User: How does this starting nanobody sit on its target, a bacterial DUF4760 domain-containing protein?

Target: MTRHFIFKNYWWLGLLLGSTSAGAAYHFGGDDRVGLVGAAIAGTLGFYYFVQQQKLSETELFHNLFTAFNARYDQMNDQLAEIADRASDLTAADRNLIVDYFNLCAEEYLFYKEGYIHRDVWRFWCRGMLWYLRRHPFRDIWHDEVKSESFYGLSFSVIEQGAA

Starting binder: QVQLVESGGGLVQAGGSLRLSCAASESTFFLFAMGWFRQAPGPEREFVATIRLVSDKTYYRNSVKGRFTISRDNAKNTVYLQMNNMKPEDTAVYYCAAAAYNGLPSPDDYDYWGQGTQVTVSS

Backbone model:
């Protein structure tokens, strides 16, 4: 059972389990029935609180990841675009920046594989990656780097499929 | 699913000013950039201005530098384009656009688009 199923369905799962538990406590609880029904209600509220806290934590993590990735890319974007426009006579600093960009893309893919990045966002990120990888300085360096780097399994075909 | 709604378009005399607004329907925390494009009678939308949502860096088409200012209000998920000293050549349909990854001055890099608002500058 995935987190998605629980986050989508917990409201009625809690009602079902809570009502069944309270009903059983009332029917079979004898002299203790009021206390057992109370415990069933408290357990149900505790379940709702726990699921709600997990949903809030995932949202905060998602927001923090986006902010961190976008801040890193924003520091690179102007220089990467200049390199793409110039397309020739790369300096060592230019090459290092391109490799740093590829490492950023690989990290983004790792978090996508781990389920932290929504498919629609990944599609847009892949379209952005293709904008660079269709250009000679980036495409050539990518082919060189992939010979020695796994990039968490990120490849041209993965990026093309993600962009579709 | 982000929906963008433009407002503030209309008719203005040459030398006058207009302020365009673009409201996003949902949280925009995943967006990299928002901006404005325009389309005069003709085939292509042209870049006007963009703003980076993390850094607030701004970028302008050369022909509008010094006359137009892009800004945003984080609390309202809204981006503004203040257009001053308007000229007849500024007449176009103005589109708000948002990008999840690239904020470059090409329409192909923008993932979400508004419906457009007409701006007309009379001489």
């Amino acid at each position: 059972m995935t987190r998605h199923f629980i986050f989508k369905n917990y409201w009625w799962l809690g009602l079902l389990l809570g009502s069944t538990s309270a009903g059983a406590a009332y029917h079979f609880g004898g002299d203790d029935r009021v206390g057992l029904v109370g415990a069933a209600i408290a357990g149900t509220l505790g379940f709702y609180y726990f699921v709600q806290q997990q949903k809030l934590s995932e949202t905060e993590l998602f927001h923090n990841l986006f902010t961190a990735f976008n801040a890193r890319y924003d520091q690179m974007n102007d220089q990467l675009a200049e390199i793409a426009d110039r397309a020739s006579d790369l300096t060592a600093a230019d090459r290092n920046l391109i490799v740093d960009y590829f490492n950023l893309c690989a990290e983004e893919y790792l978090f996508y594989k781990e389920g932290y990045i929504h498919r629609d966002v990944w599609r847009f990120w892949c379209r952005g990656m293709l904008w660079y990888l269709r250009r000679h300085p980036f495409r050539d360096i990518w082919h060189d780097e992939v010979k020695s780097e796994s990039f968490y399994g990120l490849s041209f075909s993965v990026i093309e499929q993600g962009a579709a | 699913q982000v929906q963008l709604v433009e407002s503030g378009g209309g008719l203005v005399q040459a030398g006058g000013s207009l302020r365009l607004s673009c409201a996003a329907s949902e949280s925009t925390f995943f967006l990299f950039a928002m901006g404005w494009f325009r389309q005069a009678p003709g085939p292509e939308r042209e870049f006007v201005a963009t703003i980076r949502l993390v850094s607030d860096k701004t970028y302008y088409r050369n022909s509008v530098k010094g006359r137009f200012t892009i800004s945003r209000d984080n609390a309202k998920n809204t981006v503004y384009l203040q257009m001053n000293n308007m000229k007849p050549e500024d007449t176009a349909v103005y589109y708000c656009a948002a990008a999840a990854y690239n904020g470059l001055p090409s329409p192909d890099d923008y993932d979400y688009w508004g419906q457009g608002t007409q701006v007309t500058v009379s001489s």

Advisor: Every structure and binding outcome here is computed rather than measured. In the binder's CDR1, Phe29, Phe30 and Phe32 lie along the target from Phe62 to Asn77. In CDR2, Arg52, Ser55 and Tyr59 make polar contacts around target Asp74, Asn77 and Asp78. CDR3 reaches target aromatics, including Tyr73, Phe124, Trp125 and Trp131. This design is the first parent, the best so far against which a variant is judged.

User: Is Phe32→Met expected to increase affinity?

Advisor: No, a decrease is expected. The ring rests against target Asn70, Tyr73, Asp74 and Asn77, while the methionine variant has no reliable pose. A flexible chain may fill that patch less well.

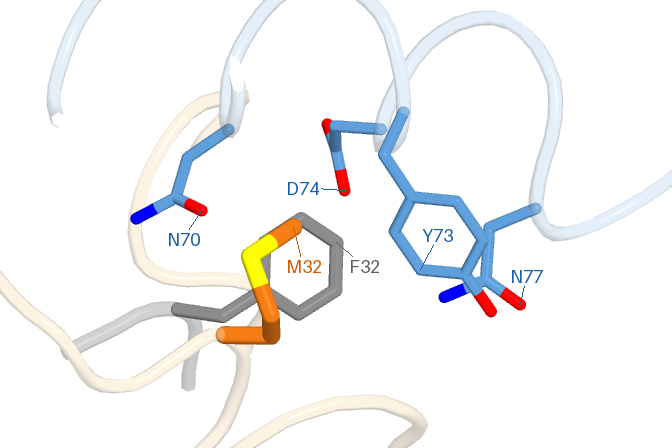
Phe32→Met beside target Asn70, Tyr73, Asp74 and Asn77, with the old side chain gray, the new one orange and target residues blue. Only one of the repeated predictions is pictured each time, with dashes for its possible hydrogen bonds; the text follows the consensus of the predictions, so the two can differ.

User: Would Phe32→Asn bind better or worse than the parent?

Advisor: Far worse, by prediction. The binder can no longer be placed with confidence. Small, polar asparagine probably cannot cover the surface the ring does.

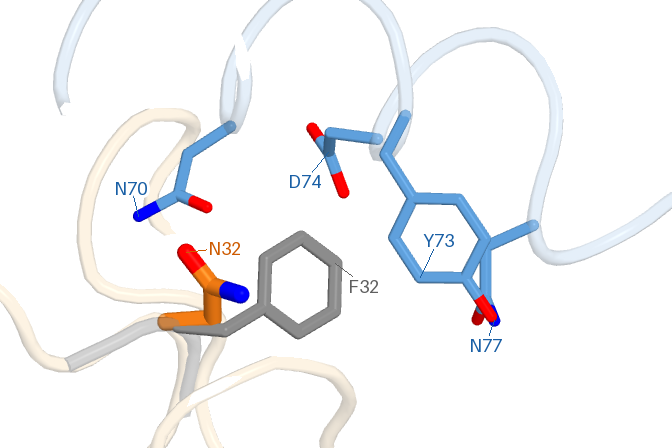
Phe32→Asn laid onto the parent's pose, near target Asn70, Tyr73, Asp74 and Asn77.

User: What happens with Tyr101→Asn in the binder's CDR3?

Advisor: Predicted binding improves, and this becomes the parent. The tyrosine touches target Tyr73, Trp125 and Gly128 and hydrogen-bonds to the target's own Tyr101. Asparagine keeps the Trp125 contact and bonds to the backbone of target Phe124, while binder Asn102 gains contact with Gly128. The smaller residue may let the loop settle closer.

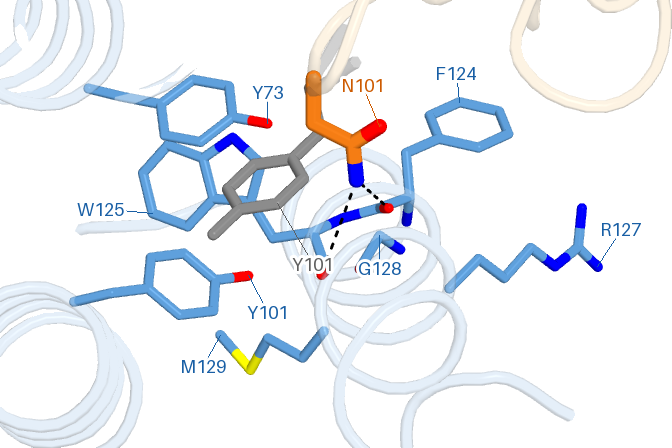
Binder Tyr101→Asn among target Tyr73, Tyr101, Phe124, Trp125 and Gly128.

User: Is Phe32→Ile expected to enhance or reduce affinity?

Advisor: It is expected to reduce it. The ring's contacts with target Asn70, Tyr73, Asp74 and Asn77 give way to an uncertain pose, suggesting that hydrophobicity alone is not enough in this arrangement.

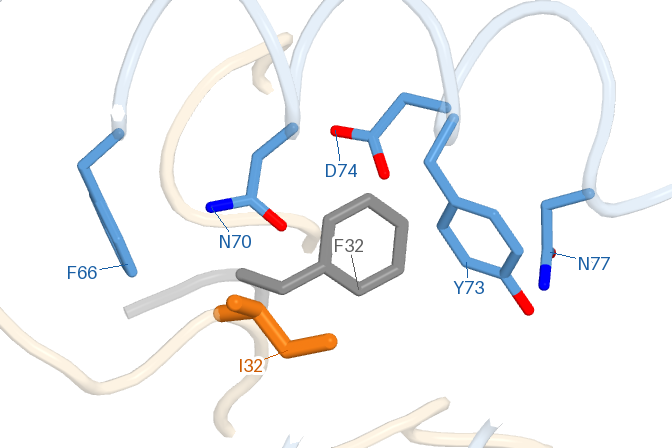
Phe32→Ile near target Phe66, Asn70, Tyr73, Asp74 and Asn77.

User: Say whether Phe30→Tyr raises binding.

Advisor: It doesn't; predicted binding is flat, so the parent stays. Either ring leans on target Phe66, and tyrosine also reaches Val121, to no evident benefit.

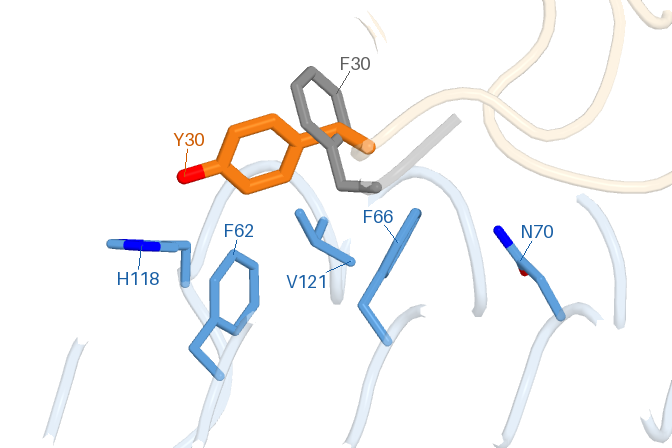
Phe30→Tyr near target Phe62, Phe66 and Val121.

User: Which binds more tightly, the parent or a variant with Asn101→Tyr, Pro105→Arg and Asp108→Gly?

Advisor: The parent, by a wide predicted margin. Of these CDR3 residues, only Asn101 has steady contacts, with target Phe124 and Trp125. The variant has no dependable pose, and no single mutation can be blamed.

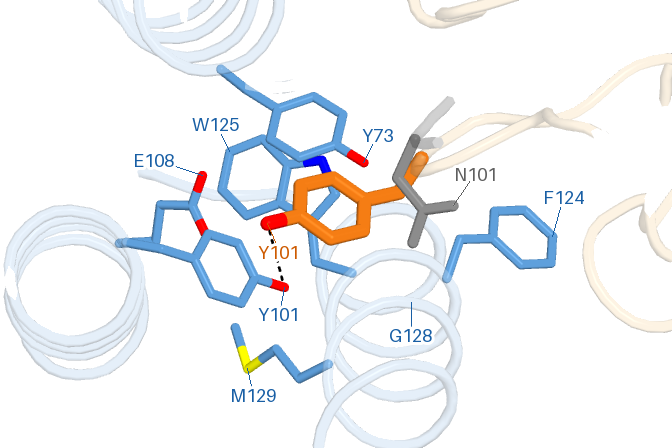
Binder Asn101→Tyr among target Tyr73, Tyr101, Phe124 and Trp125.

User: Is Asn102→Gln expected to increase affinity?

Advisor: No, a decrease is expected. This CDR3 asparagine hydrogen-bonds to target Tyr73, makes a backbone hydrogen bond to Asn77 and touches Gly128. Glutamine simply rests against Tyr73 and Trp131, so its extra length probably puts the amide out of register.

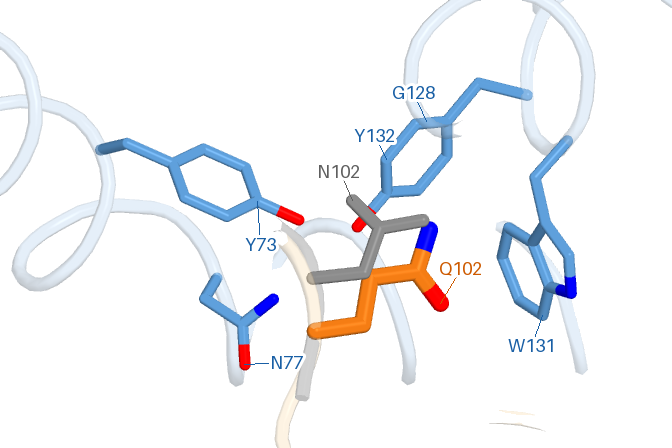
Asn102→Gln among target Tyr73, Asn77, Gly128 and Trp131.

User: Would Phe29→Ser, Asn101→Tyr and Pro105→Arg together bind better or worse than the parent?

Advisor: Better, by prediction, and all three carry forward. The pose shifts. Ser29 gives up the ring's contacts with target Phe62, His63 and Phe66. Binder position 101 trades target Phe124 and Trp125 for Arg127 and Trp131. Where proline had no steady contact, Arg105 makes a salt bridge and a backbone hydrogen bond to target Asp85.

Elsewhere, binder Phe30 leaves target Phe66, and Phe32 leaves Asn70 and Asp74. Binder Arg52 and Ser55 gain contacts with target Asp78, and Val54 with Asp74. Releasing CDR1 while adding a charge pair may favor the new position, though no mutation is isolated.

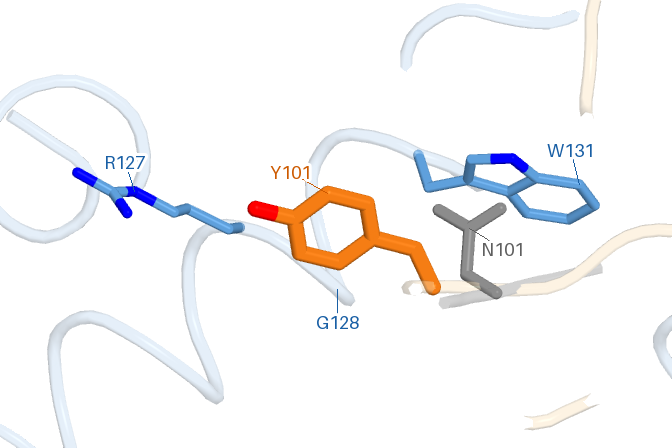
Asn101→Tyr near target Arg127, Gly128 and Trp131, with the old binder laid onto the new pose.

User: What happens if we go with Arg52→Tyr?

Advisor: Predicted binding gets much weaker. This CDR2 arginine hydrogen-bonds to target Asn77 and forms a salt bridge with Asp78. The variant finds no convincing pose, plausibly because neutral tyrosine cannot replace the charge.

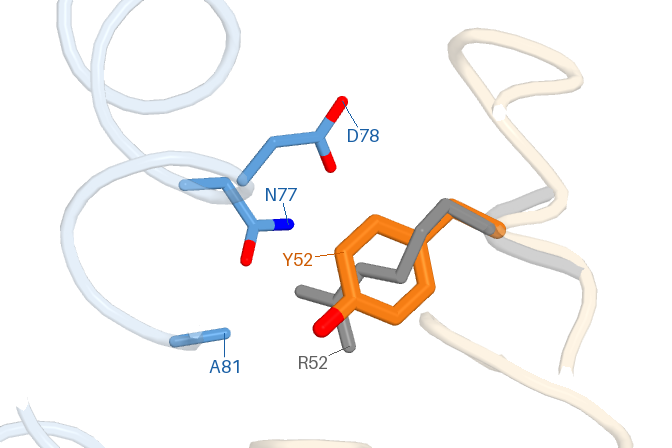
Arg52→Tyr laid onto the parent's pose, near target Asn77, Asp78 and Ala81.

User: Are Ser55→Gly, Tyr59→Phe and Asp109→Phe together expected to enhance or reduce affinity?

Advisor: A large reduction is expected. Binder Ser55 and Tyr59 hydrogen-bond to target Asp78 and Glu82 respectively, while Asp109 in CDR3 touches target Trp131 and pairs with Arg135. Each mutation removes a bonding group, and the pose becomes uncertain, but their shares of the loss are unknown.

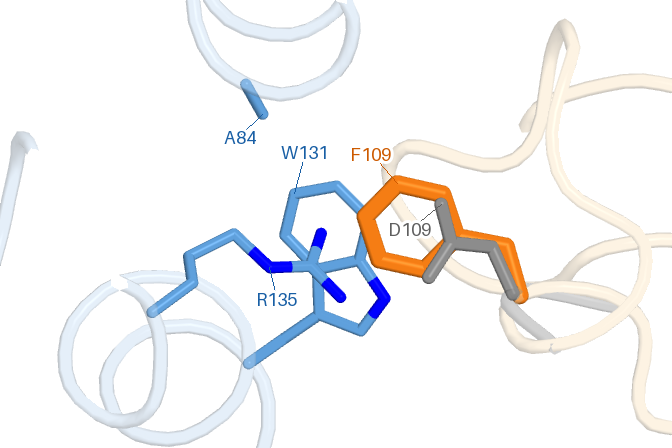
Asp109→Phe laid onto the parent's pose, near target Ala84, Trp131 and Arg135.

User: Say whether Ser55→Asp raises binding.

Advisor: It doesn't; it sharply lowers predicted binding. Serine's hydroxyl bonds to target Asp78, whereas the variant cannot be reliably placed. A carboxylate there would probably repel Asp78.

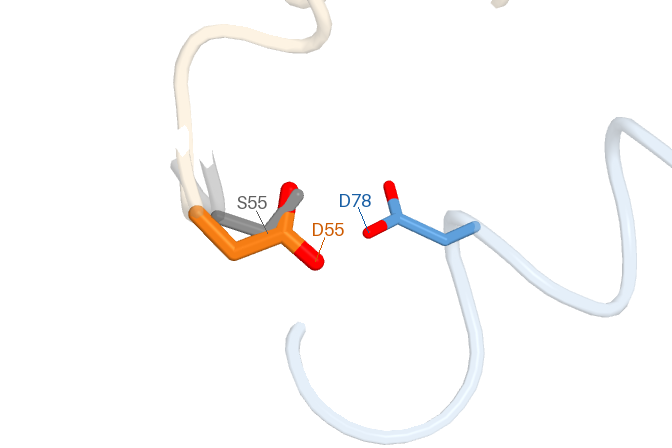
Ser55→Asp laid onto the parent's pose, beside target Asp78.

User: Which binds more tightly, the current parent or its Phe32→Ile variant?

Advisor: The variant is predicted to, and it becomes the parent. In the shifted pose, the ring touches only target Tyr73 and Asn77. Isoleucine keeps Asn77, while binder Tyr101 gains a backbone hydrogen bond to Tyr73 and binder Asn102 bonds to Asn77's backbone. The mutation that hurt in the earlier pose may now make room for CDR3.

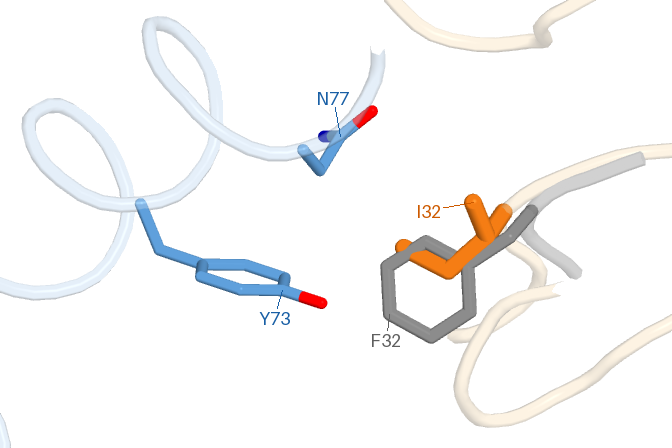
Phe32→Ile beside target Tyr73 and Asn77.

User: Is Asp108→Gly expected to increase affinity?

Advisor: No change is expected, and the parent stays. Neither residue at this CDR3 position steadily contacts the target, which probably explains the indifference.

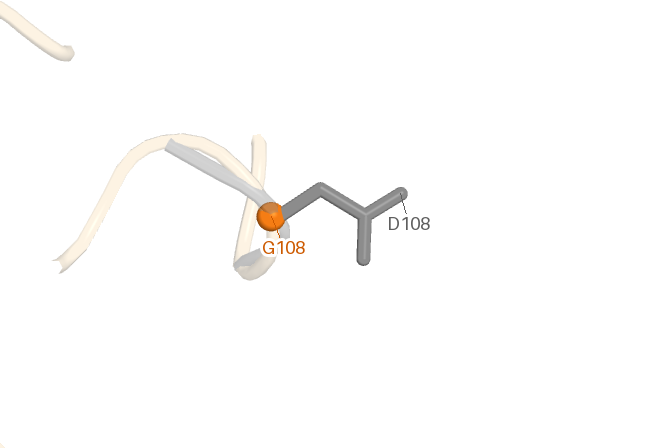
Asp108→Gly, with no target residue close enough to draw.

User: Would Phe30→Tyr bind better or worse than this parent?

Advisor: Neither; the prediction is about the same, so Phe30 stays. Either ring only grazes target Phe124, apparently leaving the added hydroxyl little to do.

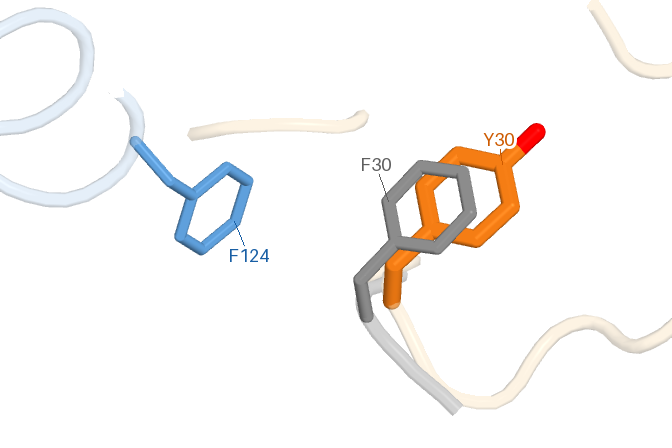
Phe30→Tyr near target Phe124.

User: What happens with Tyr59→Leu?

Advisor: Predicted binding falls steeply. This CDR2 tyrosine lies against target Glu82 and hydrogen-bonds to it, while the variant has no trustworthy pose. Leucine lacks both ring and hydroxyl, and either loss could matter.

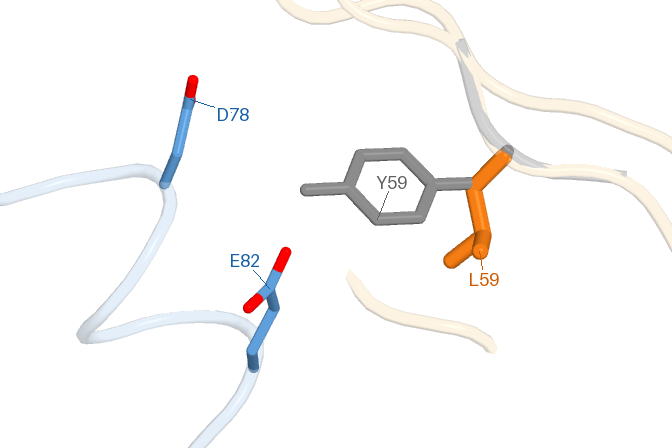
Tyr59→Leu laid onto the parent's pose, near target Asp78 and Glu82.

User: Is Asn102→Val expected to enhance or reduce affinity?

Advisor: It is expected to reduce it greatly. Asparagine now nestles against target Ala81 and Trp131, hydrogen-bonds to Tyr132 and the Asn77 backbone, and makes a backbone hydrogen bond to Trp131. With valine, no clear pose emerges. Its branched, nonpolar side chain probably fits poorly where an amide has bonding partners.

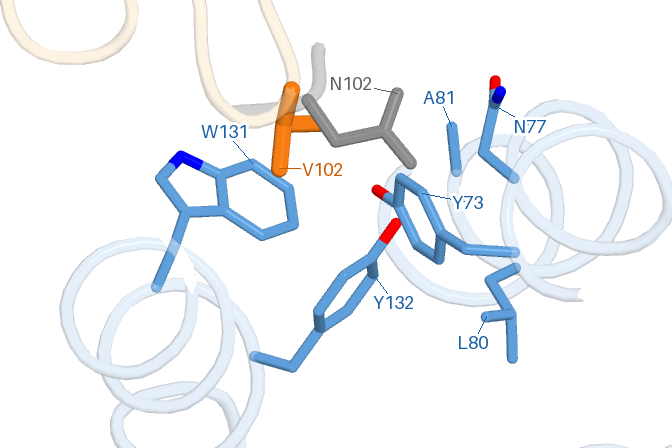
Asn102→Val among target Asn77, Ala81, Trp131 and Tyr132.

User: Say whether Ile32→Gln raises binding.

Advisor: It doesn't; modelled binding is level, and Ile32 stays. Glutamine replaces packing against target Asn77 with a hydrogen bond. Binder Arg105 gains a backbone hydrogen bond to target Asp85, but binder Tyr101 loses its bond to Tyr73 and its contact with Phe124. These changes may cancel.

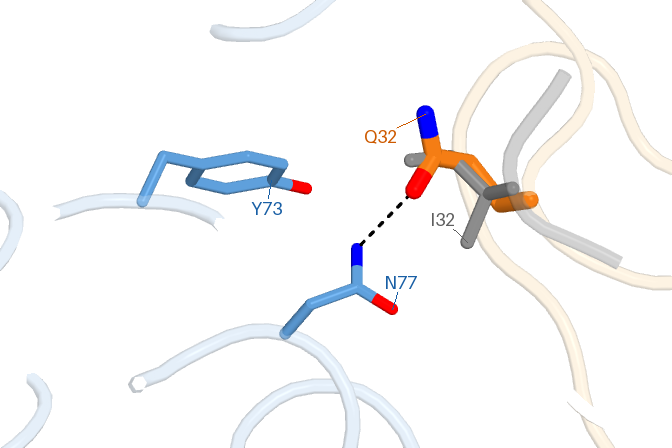
Ile32→Gln beside target Tyr73 and Asn77.

User: Which binds more tightly, the parent or a variant with Arg52→Tyr, Val54→Ile and Gly103→Thr?

Advisor: The parent is predicted to, by far. Binder Arg52 bonds to target Asn77 and Asp78, Val54 rests on target Asp74, and Gly103 brushes target Ala81 and Trp131. The variant's placement is uncertain. Losing arginine could suffice, since that alone was very damaging earlier, but the added bulk at the other positions may contribute.

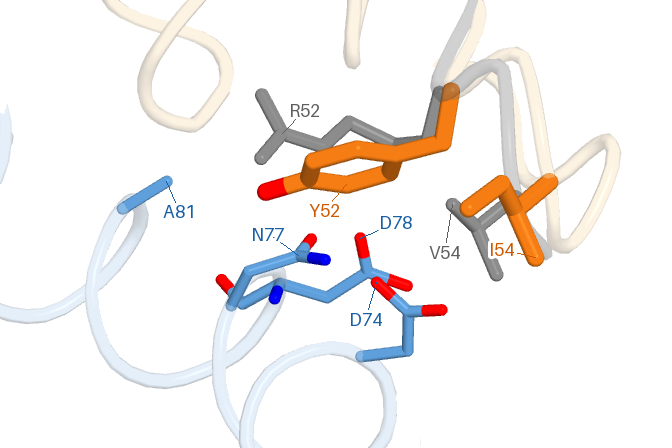
Arg52→Tyr and Val54→Ile laid onto the parent's pose, near target Asp74, Asn77, Asp78 and Ala81.

User: Which design is best overall?

Advisor: The one carrying Phe29→Ser, Phe32→Ile and Pro105→Arg, with position 101 back at its original tyrosine. It is predicted to bind far better than the start, and its interface is confidently modelled.

Final binder: QVQLVESGGGLVQAGGSLRLSCAASESTSFLIAMGWFRQAPGPEREFVATIRLVSDKTYYRNSVKGRFTISRDNAKNTVYLQMNNMKPEDTAVYYCAAAAYNGLRSPDDYDYWGQGTQVTVSS

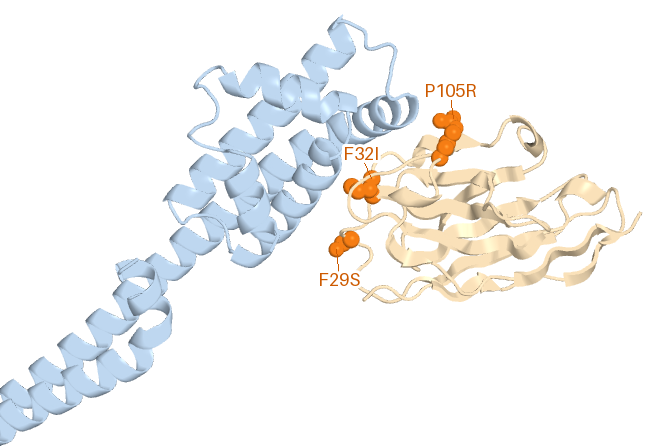
The final complex, with the target pale blue, the binder pale orange and side chains that differ from the start as orange spheres.

User: What does this target want from a binder?

Advisor: The predictions favor positive charges and hydrogen-bond donors along its acidic helical face. That means binder Arg52 and Ser55 at target Asp78, binder Lys57 and Tyr59 at Glu82, and binder Arg105 at Asp85. Around target Trp131, the favored design has an aromatic ring at binder position 101, the short amide of Asn102, and Asp109 paired with target Arg135. Support for Lys57, Arg105 and Asp109 is less direct, as none is mutated alone.

The preference at binder position 32 depends on the pose: phenylalanine in the original one, and isoleucine or glutamine in the final one. Tyrosine at 30 and glycine at 108 are tolerated in the final design but add nothing. The predictions argue against removing the charge at 52, putting an acid at 55, trading tyrosine for leucine at 59, or making residue 102 longer or nonpolar.